# Substitutions in a nanobody against a HicB family antitoxin

The target was a toxin-antitoxin system HicB family antitoxin from a Pyrinomonadaceae bacterium.

Target sequence: MNAAQYTYEAMWSEEERTFIARVTEFPSLAARGDSRGSSLRSLRRVVDAVVKDLAKSGEEIPEPSNGNKRGKK

Starting nanobody, numbered sequentially along the chain: QVQLQESGGGLVQPGGSLRLSCAASGSTSRIVFTGWYRQDPGKGRELVALILPLGGTLYAGSVKGRFTISRDNAKNTVYLEMSSLKPEDTAVYYCNAYVLIRKNRFENFWGQGTQVTVSS

Here is the predicted structure of the unmutated complex.
Amino acid sequence: MNAAQYTYEAMWSEEERTFIARVTEFPSLAARGDSRGSSLRSLRRVVDAVVKDLAKSGEEIPEPSNGNKRGKK
Amino acid sequence: QVQLQESGGGLVQPGGSLRLSCAASGSTSRIVFTGWYRQDPGKGRELVALILPLGGTLYAGSVKGRFTISRDNAKNTVYLEMSSLKPEDTAVYYCNAYVLIRKNRFENFWGQGTQVTVSS
């Protein structure tokens, strides 16, 4: 249960006039915010909730897709 | 492989209600979670609601308090009950399933979409 190791990015959407954060390991998840930081924090809350439920249910959880599989130090 | 079929869209007046259904077939035991998304022309798909394996739910701020996602496991069907509909809710609504297709491999499957139109 280590959502911090996933790959996040946030980009300004001119069309929606908002920042949109996305996470590589859950391509369908996203969050919006009026700043890069707020969008990333909102997405992290979503991903944390998803991972917690998956862990508790015994479902397989996506591994970090980048070389970050080495884990946090 | 999972197939998803949405239904229940249509035209309603502001303040009205609709119930969308997403029937899943195929390898449904491999579904990890299911959600509803919507898309306006010229915009990306927006997450509307998500239902998790233990029944936890997540909602976009714009629909919280108005929409309810639920699941009937016996029918392999997920529902989106929409109330207090606004013109801003007009979109094509897509069902999505996140599916474990083999060890450490997950894929998203999408339905074809159902149109919801809210206009006076």
């Amino acid at each position: 249960m280590n959502a911090a190791q996933y790959t996040y990015e946030a980009m300004w959407s001119e069309e929606e006039r908002t920042f949109i954060a996305r996470v590589t390991e859950f391509p369908s998840l996203a969050a919006r915010g009026d700043s890069r930081g707020s969008s990333l924090r909102s997405l992290r809350r979503v991903v944390d909730a998803v991972v917690k439920d998956l862990a508790k249910s015994g479902e397989e959880i996506p591994e970090p897709s980048n070389g970050n599989k080495r884990g946090k130090k | 492989q999972v197939q998803l079929q949405e239904s229940g869209g249509g035209l309603v007046q502001p303040g009205g209600s609709l119930r969308l259904s997403c029937a899943a077939s195929g390898s449904t035991s491999r579904i990890v979670f299911t959600g509803w998304y919507r898309q306006d022309p010229g915009k990306g798909r927006e997450l509307v609601a998500l239902i998790l394996p233990l029944g936890g739910t997540l909602y976009a701020g714009s629909v919280k308090g108005r929409f309810t996602i639920s699941r009937d496991n016996a029918k392999n069907t997920v529902y989106l009950e929409m109330s207090s509909l606004k013109p801003e809710d007009t979109a094509v609504y897509y069902c999505n399933a996140y599916v474990l297709i083999r060890k450490n491999r997950f894929e998203n499957f999408w339905g074809q979409g159902t149109q919801v139109t809210v206009s006076s």

All structures and outcomes here were computed, and none was measured at the bench.

## Step 1: L58H and F106I

With L58H and F106I, predicted affinity fell sharply. In the nanobody's CDR2, Leu58 had rested against the target's helical Val46 and Ala49, while Phe106 in CDR3 covered the target loop of Glu60, Ile61 and Pro62. The variant had no reliable placement. Either the more polar histidine or the loss of the phenyl ring could have been responsible.

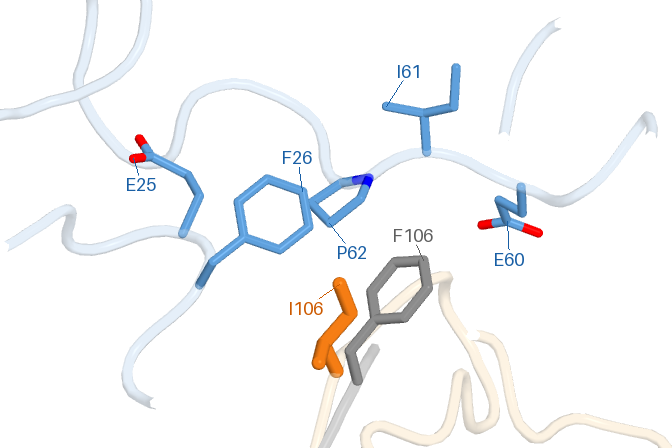
F106I overlaid on the parent pose near target Glu60, Ile61 and Pro62, with the old side chain gray, the new one orange and target residues blue. Each close-up shows one of several predicted models, with close polar atoms joined by dashes; the text follows the consensus of the predictions, so the two can differ.

## Step 2: L52N and F106Y

Our model estimated that L52N with F106Y greatly diminished binding. Leu52 in CDR2 had lain against Val50 and Asp53 of the target helix. Asparagine offers that patch less hydrophobic surface, and tyrosine adds a hydroxyl to the ring at 106. The complex was too uncertain to show which mattered.

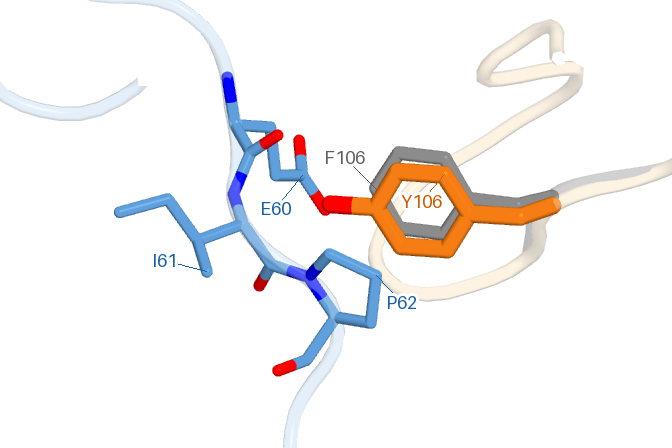
F106Y overlaid on the parent pose beside target Glu60, Ile61 and Pro62.

## Step 3: F106M

In the modelled complex, the F106M variant bound less favorably than the parent sequence. No dependable pose emerged. Methionine is hydrophobic but flexible, so this lone substitution suggested that the target's Glu60–Pro62 stretch prefers a broad, flat ring.

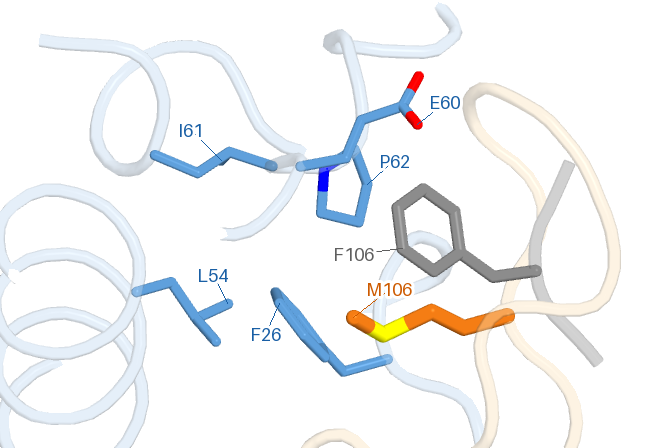
F106M with target Phe26, Leu54, Glu60, Ile61 and Pro62.

## Step 4: Y98E and N104T

According to the prediction, the variant with Y98E and N104T, both in CDR3, bound far worse than the parent sequence. Tyr98 had touched the target's Phe26 and Pro62 and hydrogen-bonded to its Glu25 backbone. Asn104 had met target Glu63 and made a backbone hydrogen bond to Glu60. The new pose was uncertain, but a carboxylate at 98 would plausibly suit neither the nonpolar patch nor its acidic surroundings.

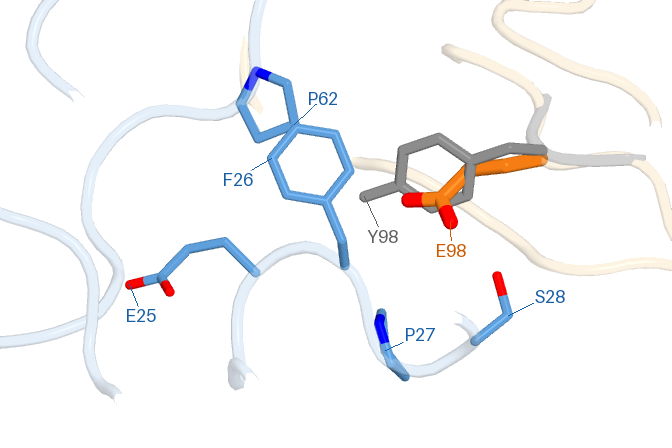
Y98E overlaid on the parent pose near target Glu25, Phe26 and Pro62.

## Step 5: L54I

For predicted binding, L54I in CDR2 was inconsequential. Like leucine, isoleucine leaned on the target's Asp53, Lys56 and Ser57 and kept a backbone hydrogen bond to Asp53. An isomer apparently filled the site equally well. The starting design remained the parent sequence.

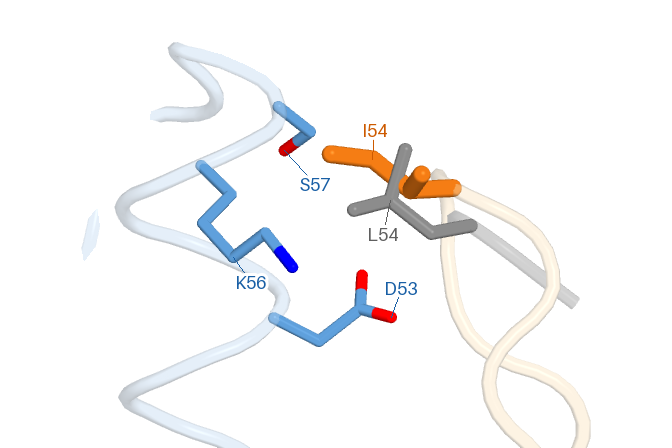
L54I beside target Asp53, Lys56 and Ser57.

## Step 6: Y98V

Y98V sent predicted affinity steeply down. The model could no longer place the nanobody with confidence. Valine adds no charge, so the likely problem was losing the large ring that had reached the target's Phe26 and Pro62.

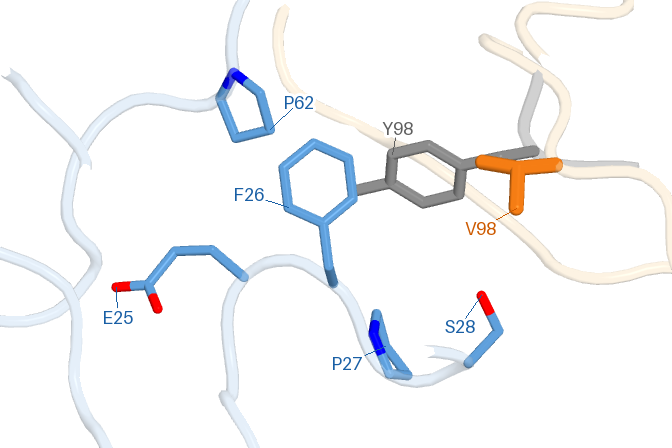
Y98V near target Glu25, Phe26 and Pro62.

## Step 7: L52R and L58K

Our model estimated that L52R with L58K weakened binding. The nanobody settled in a different pose, where Arg52 formed a salt bridge with target Glu59 and Lys58 found no lasting partner. The new ion pair apparently could not replace the two leucines' contacts with Val46, Ala49, Val50 and Asp53 on the target helix.

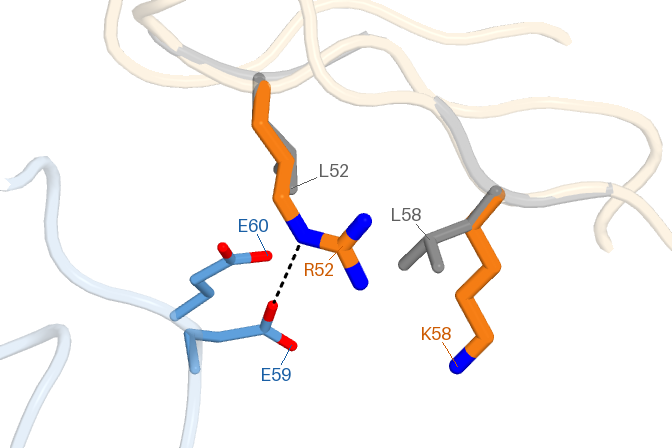
L52R and L58K with target Glu59 and Glu60, the old binder overlaid on the new pose.

## Step 8: Y98F and N108D

In the modelled complex, the variant with Y98F and N108D bound more favorably than the parent sequence. Phe98 gave up the hydrogen bond to target Glu25 but stayed against Phe26 and Pro62. In CDR3, Asn108 had hydrogen-bonded to target Ser28; Asp108 kept that bond and added another to the serine's backbone. A carboxylate is a good acceptor for both hydroxyl and amide groups, which may have helped, though neither substitution was tested alone. Both were carried forward.

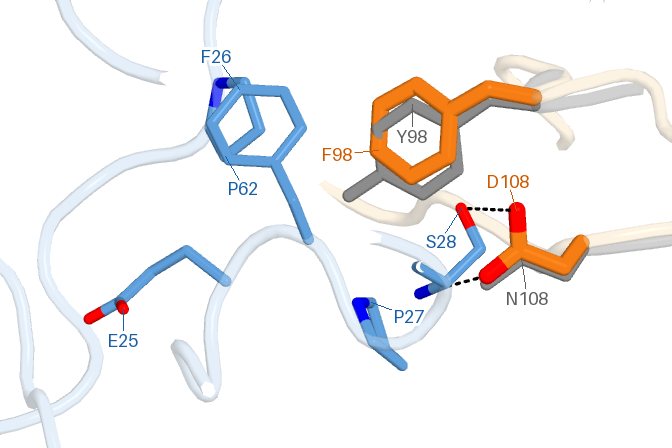
Y98F and N108D with target Glu25, Phe26, Ser28 and Pro62.

## Step 9: F33Y

According to the prediction, the F33Y variant bound no differently from the parent sequence. This CDR1 ring sat against the target's Phe26 and Val50 both before and after. The hydroxyl gained no hydrogen bond to the target, and Phe33 stayed.

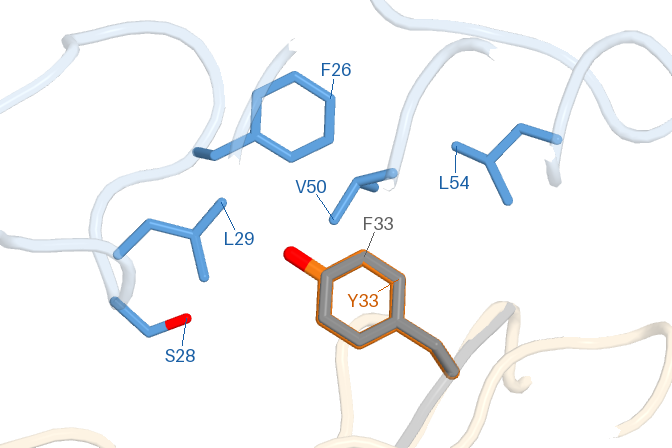
F33Y among target Phe26, Leu29 and Val50.

## Step 10: L52V and F98K

For predicted binding, L52V with F98K was very harmful. In the altered pose, Val52 had left target Val50 and Asp53 and only grazed Ser28, Leu29, Ala30 and Val46. Lys98 lay against target Ala49, having abandoned Phe26 and Pro62. Shrinking one hydrophobic anchor while charging another probably undid the original fit.

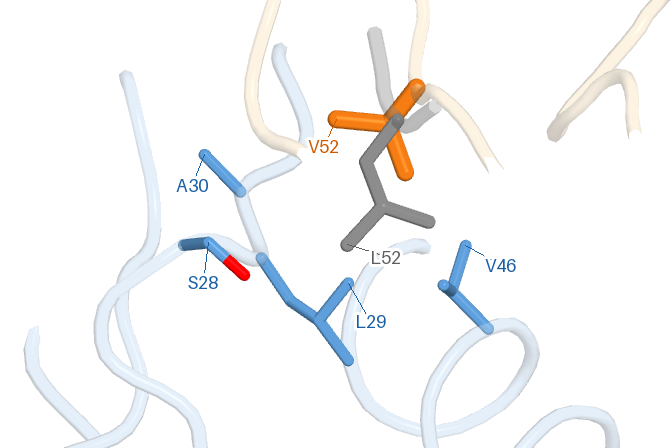
L52V near target Ser28, Leu29, Ala30 and Val46, the old binder overlaid on the new pose.

## Step 11: L100R and F106W

With L100R and F106W, predicted affinity rose. In CDR3, Leu100 had simply touched target Glu60, whereas Arg100 also formed a salt bridge with it. Trp106 covered the same Glu60–Pro62 stretch as phenylalanine, using a larger ring, and the nanobody's Leu58 regained a contact with target Val46 that had lapsed in step 8. Complementary charge and added aromatic surface could each have contributed. The pair entered the parent sequence.

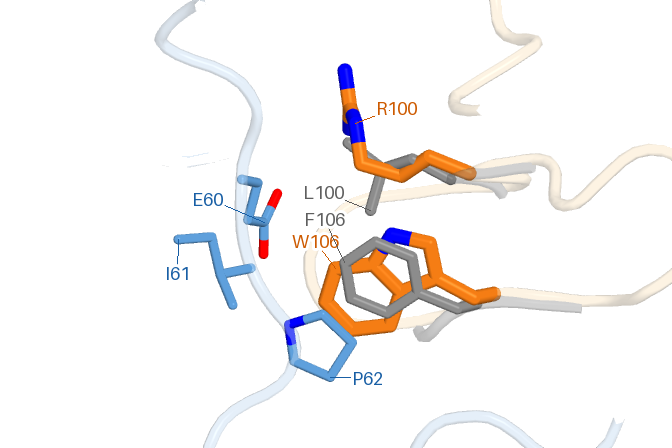
F106W and L100R against target Glu60, Ile61 and Pro62.

## Step 12: F98Y and N104G

Our model estimated that F98Y with N104G left binding essentially unchanged. Tyr98 recovered the hydrogen bond to the target's Glu25 backbone and kept Phe26, but lost Pro62. Gly104 preserved the backbone bond to target Glu60. Either ring seemed acceptable at 98, and neither substitution was kept.

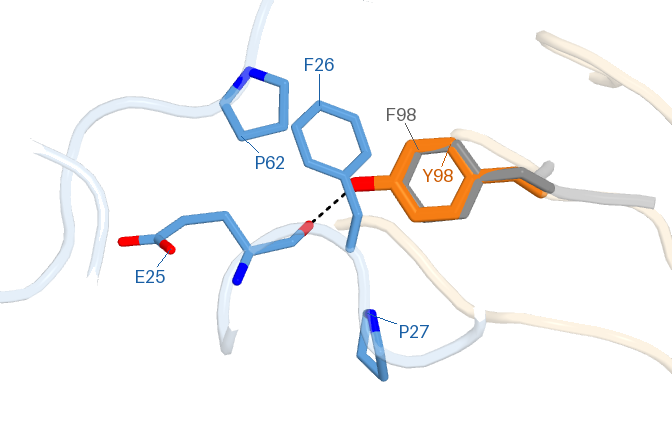
F98Y beside target Glu25, Phe26 and Pro62.

## Step 13: P53K

In the modelled complex, the P53K variant bound more favorably than the parent sequence. Pro53 in CDR2 had been resting on target Leu54 and Ser57. Lys53 instead reached target Glu59, forming a salt bridge, and made a backbone hydrogen bond to target Asp53. Lysine supplies both a positive charge and the backbone NH that proline lacks, which probably explains the gain.

Elsewhere, the nanobody's Leu52 picked up target Ala49, while Phe98 lost Pro62 and Arg100 lost its salt bridge to Glu60. P53K was carried forward.

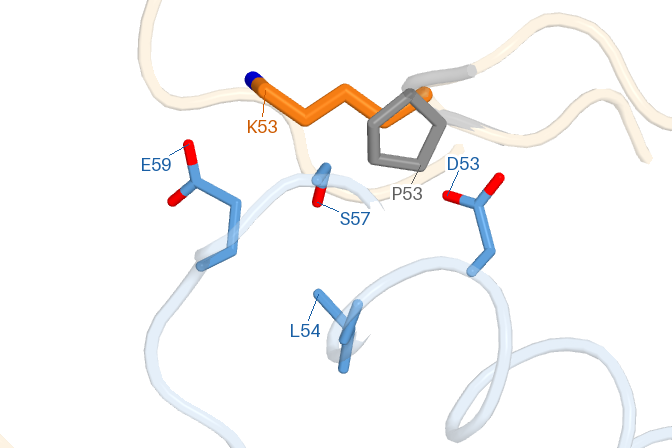
P53K with target Asp53, Leu54, Ser57 and Glu59.

## Step 14: L52F and L54V

According to the prediction, the variant with L52F and L54V bound far worse than the parent sequence. Phe52 kept target Val50 and Asp53 but lost Ala49. Val54 touched only target Ser57, giving up Lys56 and Asp53, including the backbone hydrogen bond. The nanobody's Phe33 and Leu50 also came away from target Leu29. A bulkier residue at 52, a shorter one at 54, or both may have unseated CDR2 from the helix.

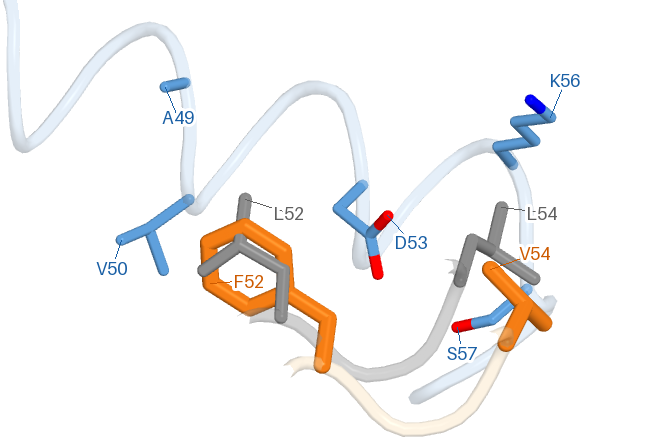
L52F and L54V along target Ala49, Val50, Asp53, Lys56 and Ser57.

## Step 15: K53R and I101V

For predicted binding, K53R with I101V made no real difference. Arg53 reproduced lysine's salt bridge to target Glu59 and its backbone bond to Asp53, suggesting that either long cation would serve. Position 101 in CDR3 had no persistent target contact as isoleucine or valine. The parent sequence stood.

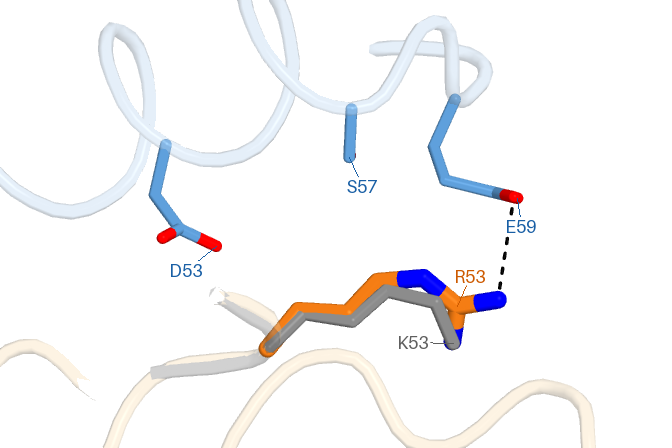
K53R near target Asp53, Ser57 and Glu59.

## Step 16: L54M and R100N

With L54M and R100N, predicted affinity stayed flat. Met54 lost target Lys56 but held Asp53, Ser57 and the backbone bond. Asn100 hydrogen-bonded to target Glu60, which Arg100 had only been leaning on, so a positive charge at 100 seemed optional in this background. Neither substitution was adopted.

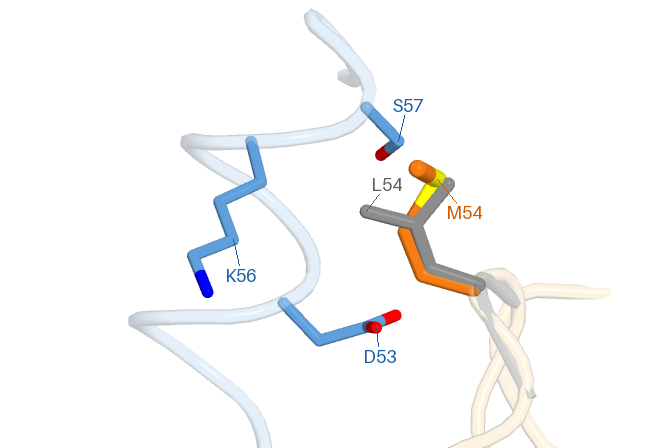
L54M beside target Asp53, Lys56 and Ser57.

## Step 17: N104G

Our model estimated that N104G alone did not change binding. The hydrogen bond to target Glu60 came from the nanobody's backbone and survived without a side chain, as in step 12. Asn104 was retained.

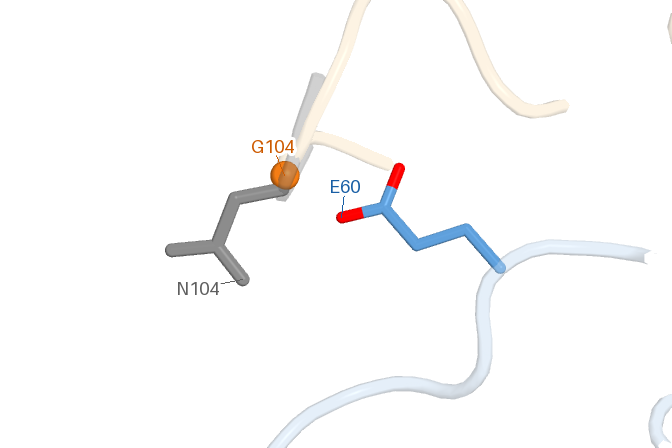
N104G next to target Glu60.

## The resulting design

The best design came from step 13 and carried P53K, Y98F, L100R, F106W and N108D. It was predicted to bind far better than the starting nanobody, with a confidently modelled interface.

Final sequence: QVQLQESGGGLVQPGGSLRLSCAASGSTSRIVFTGWYRQDPGKGRELVALILKLGGTLYAGSVKGRFTISRDNAKNTVYLEMSSLKPEDTAVYYCNAFVRIRKNRWEDFWGQGTQVTVSS

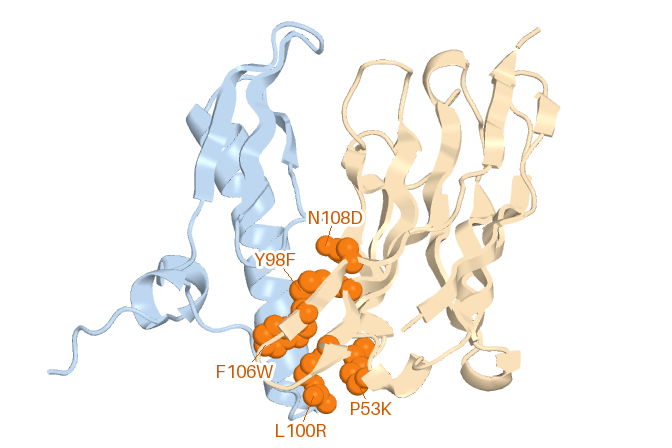
The whole final complex, with the target pale blue, the binder pale orange and side chains that differ from the start as orange spheres.

## What this target wants from a binder

The predictions favored aromatic rings at three nanobody positions: phenylalanine or tyrosine at 33 and 98, against target Phe26, and tryptophan or phenylalanine at 106, over Glu60–Pro62. Along the target helix they favored leucines at 52 and 58, although these were only ever replaced alongside other residues. Position 54 accepted leucine, isoleucine or methionine, all of which kept the backbone bond to target Asp53.

Among polar contacts, the clearest predicted gain came from lysine at 53, facing target Glu59, and arginine appeared to serve equally well. Aspartate at 108 belonged to a favored pair and joined framework Tyr37 and Trp110 around target Ser28. Position 100 accepted arginine or asparagine beside target Glu60, while the side chains at 101 and 104 seemed to matter little.

The predictions argued against giving up the rings at 98 and 106 and, less directly, against replacing the leucines at 52 and 58 or shortening 54 to valine. Positive charge was favored where it reached the target's acidic loop while leaving those hydrophobic anchors in place.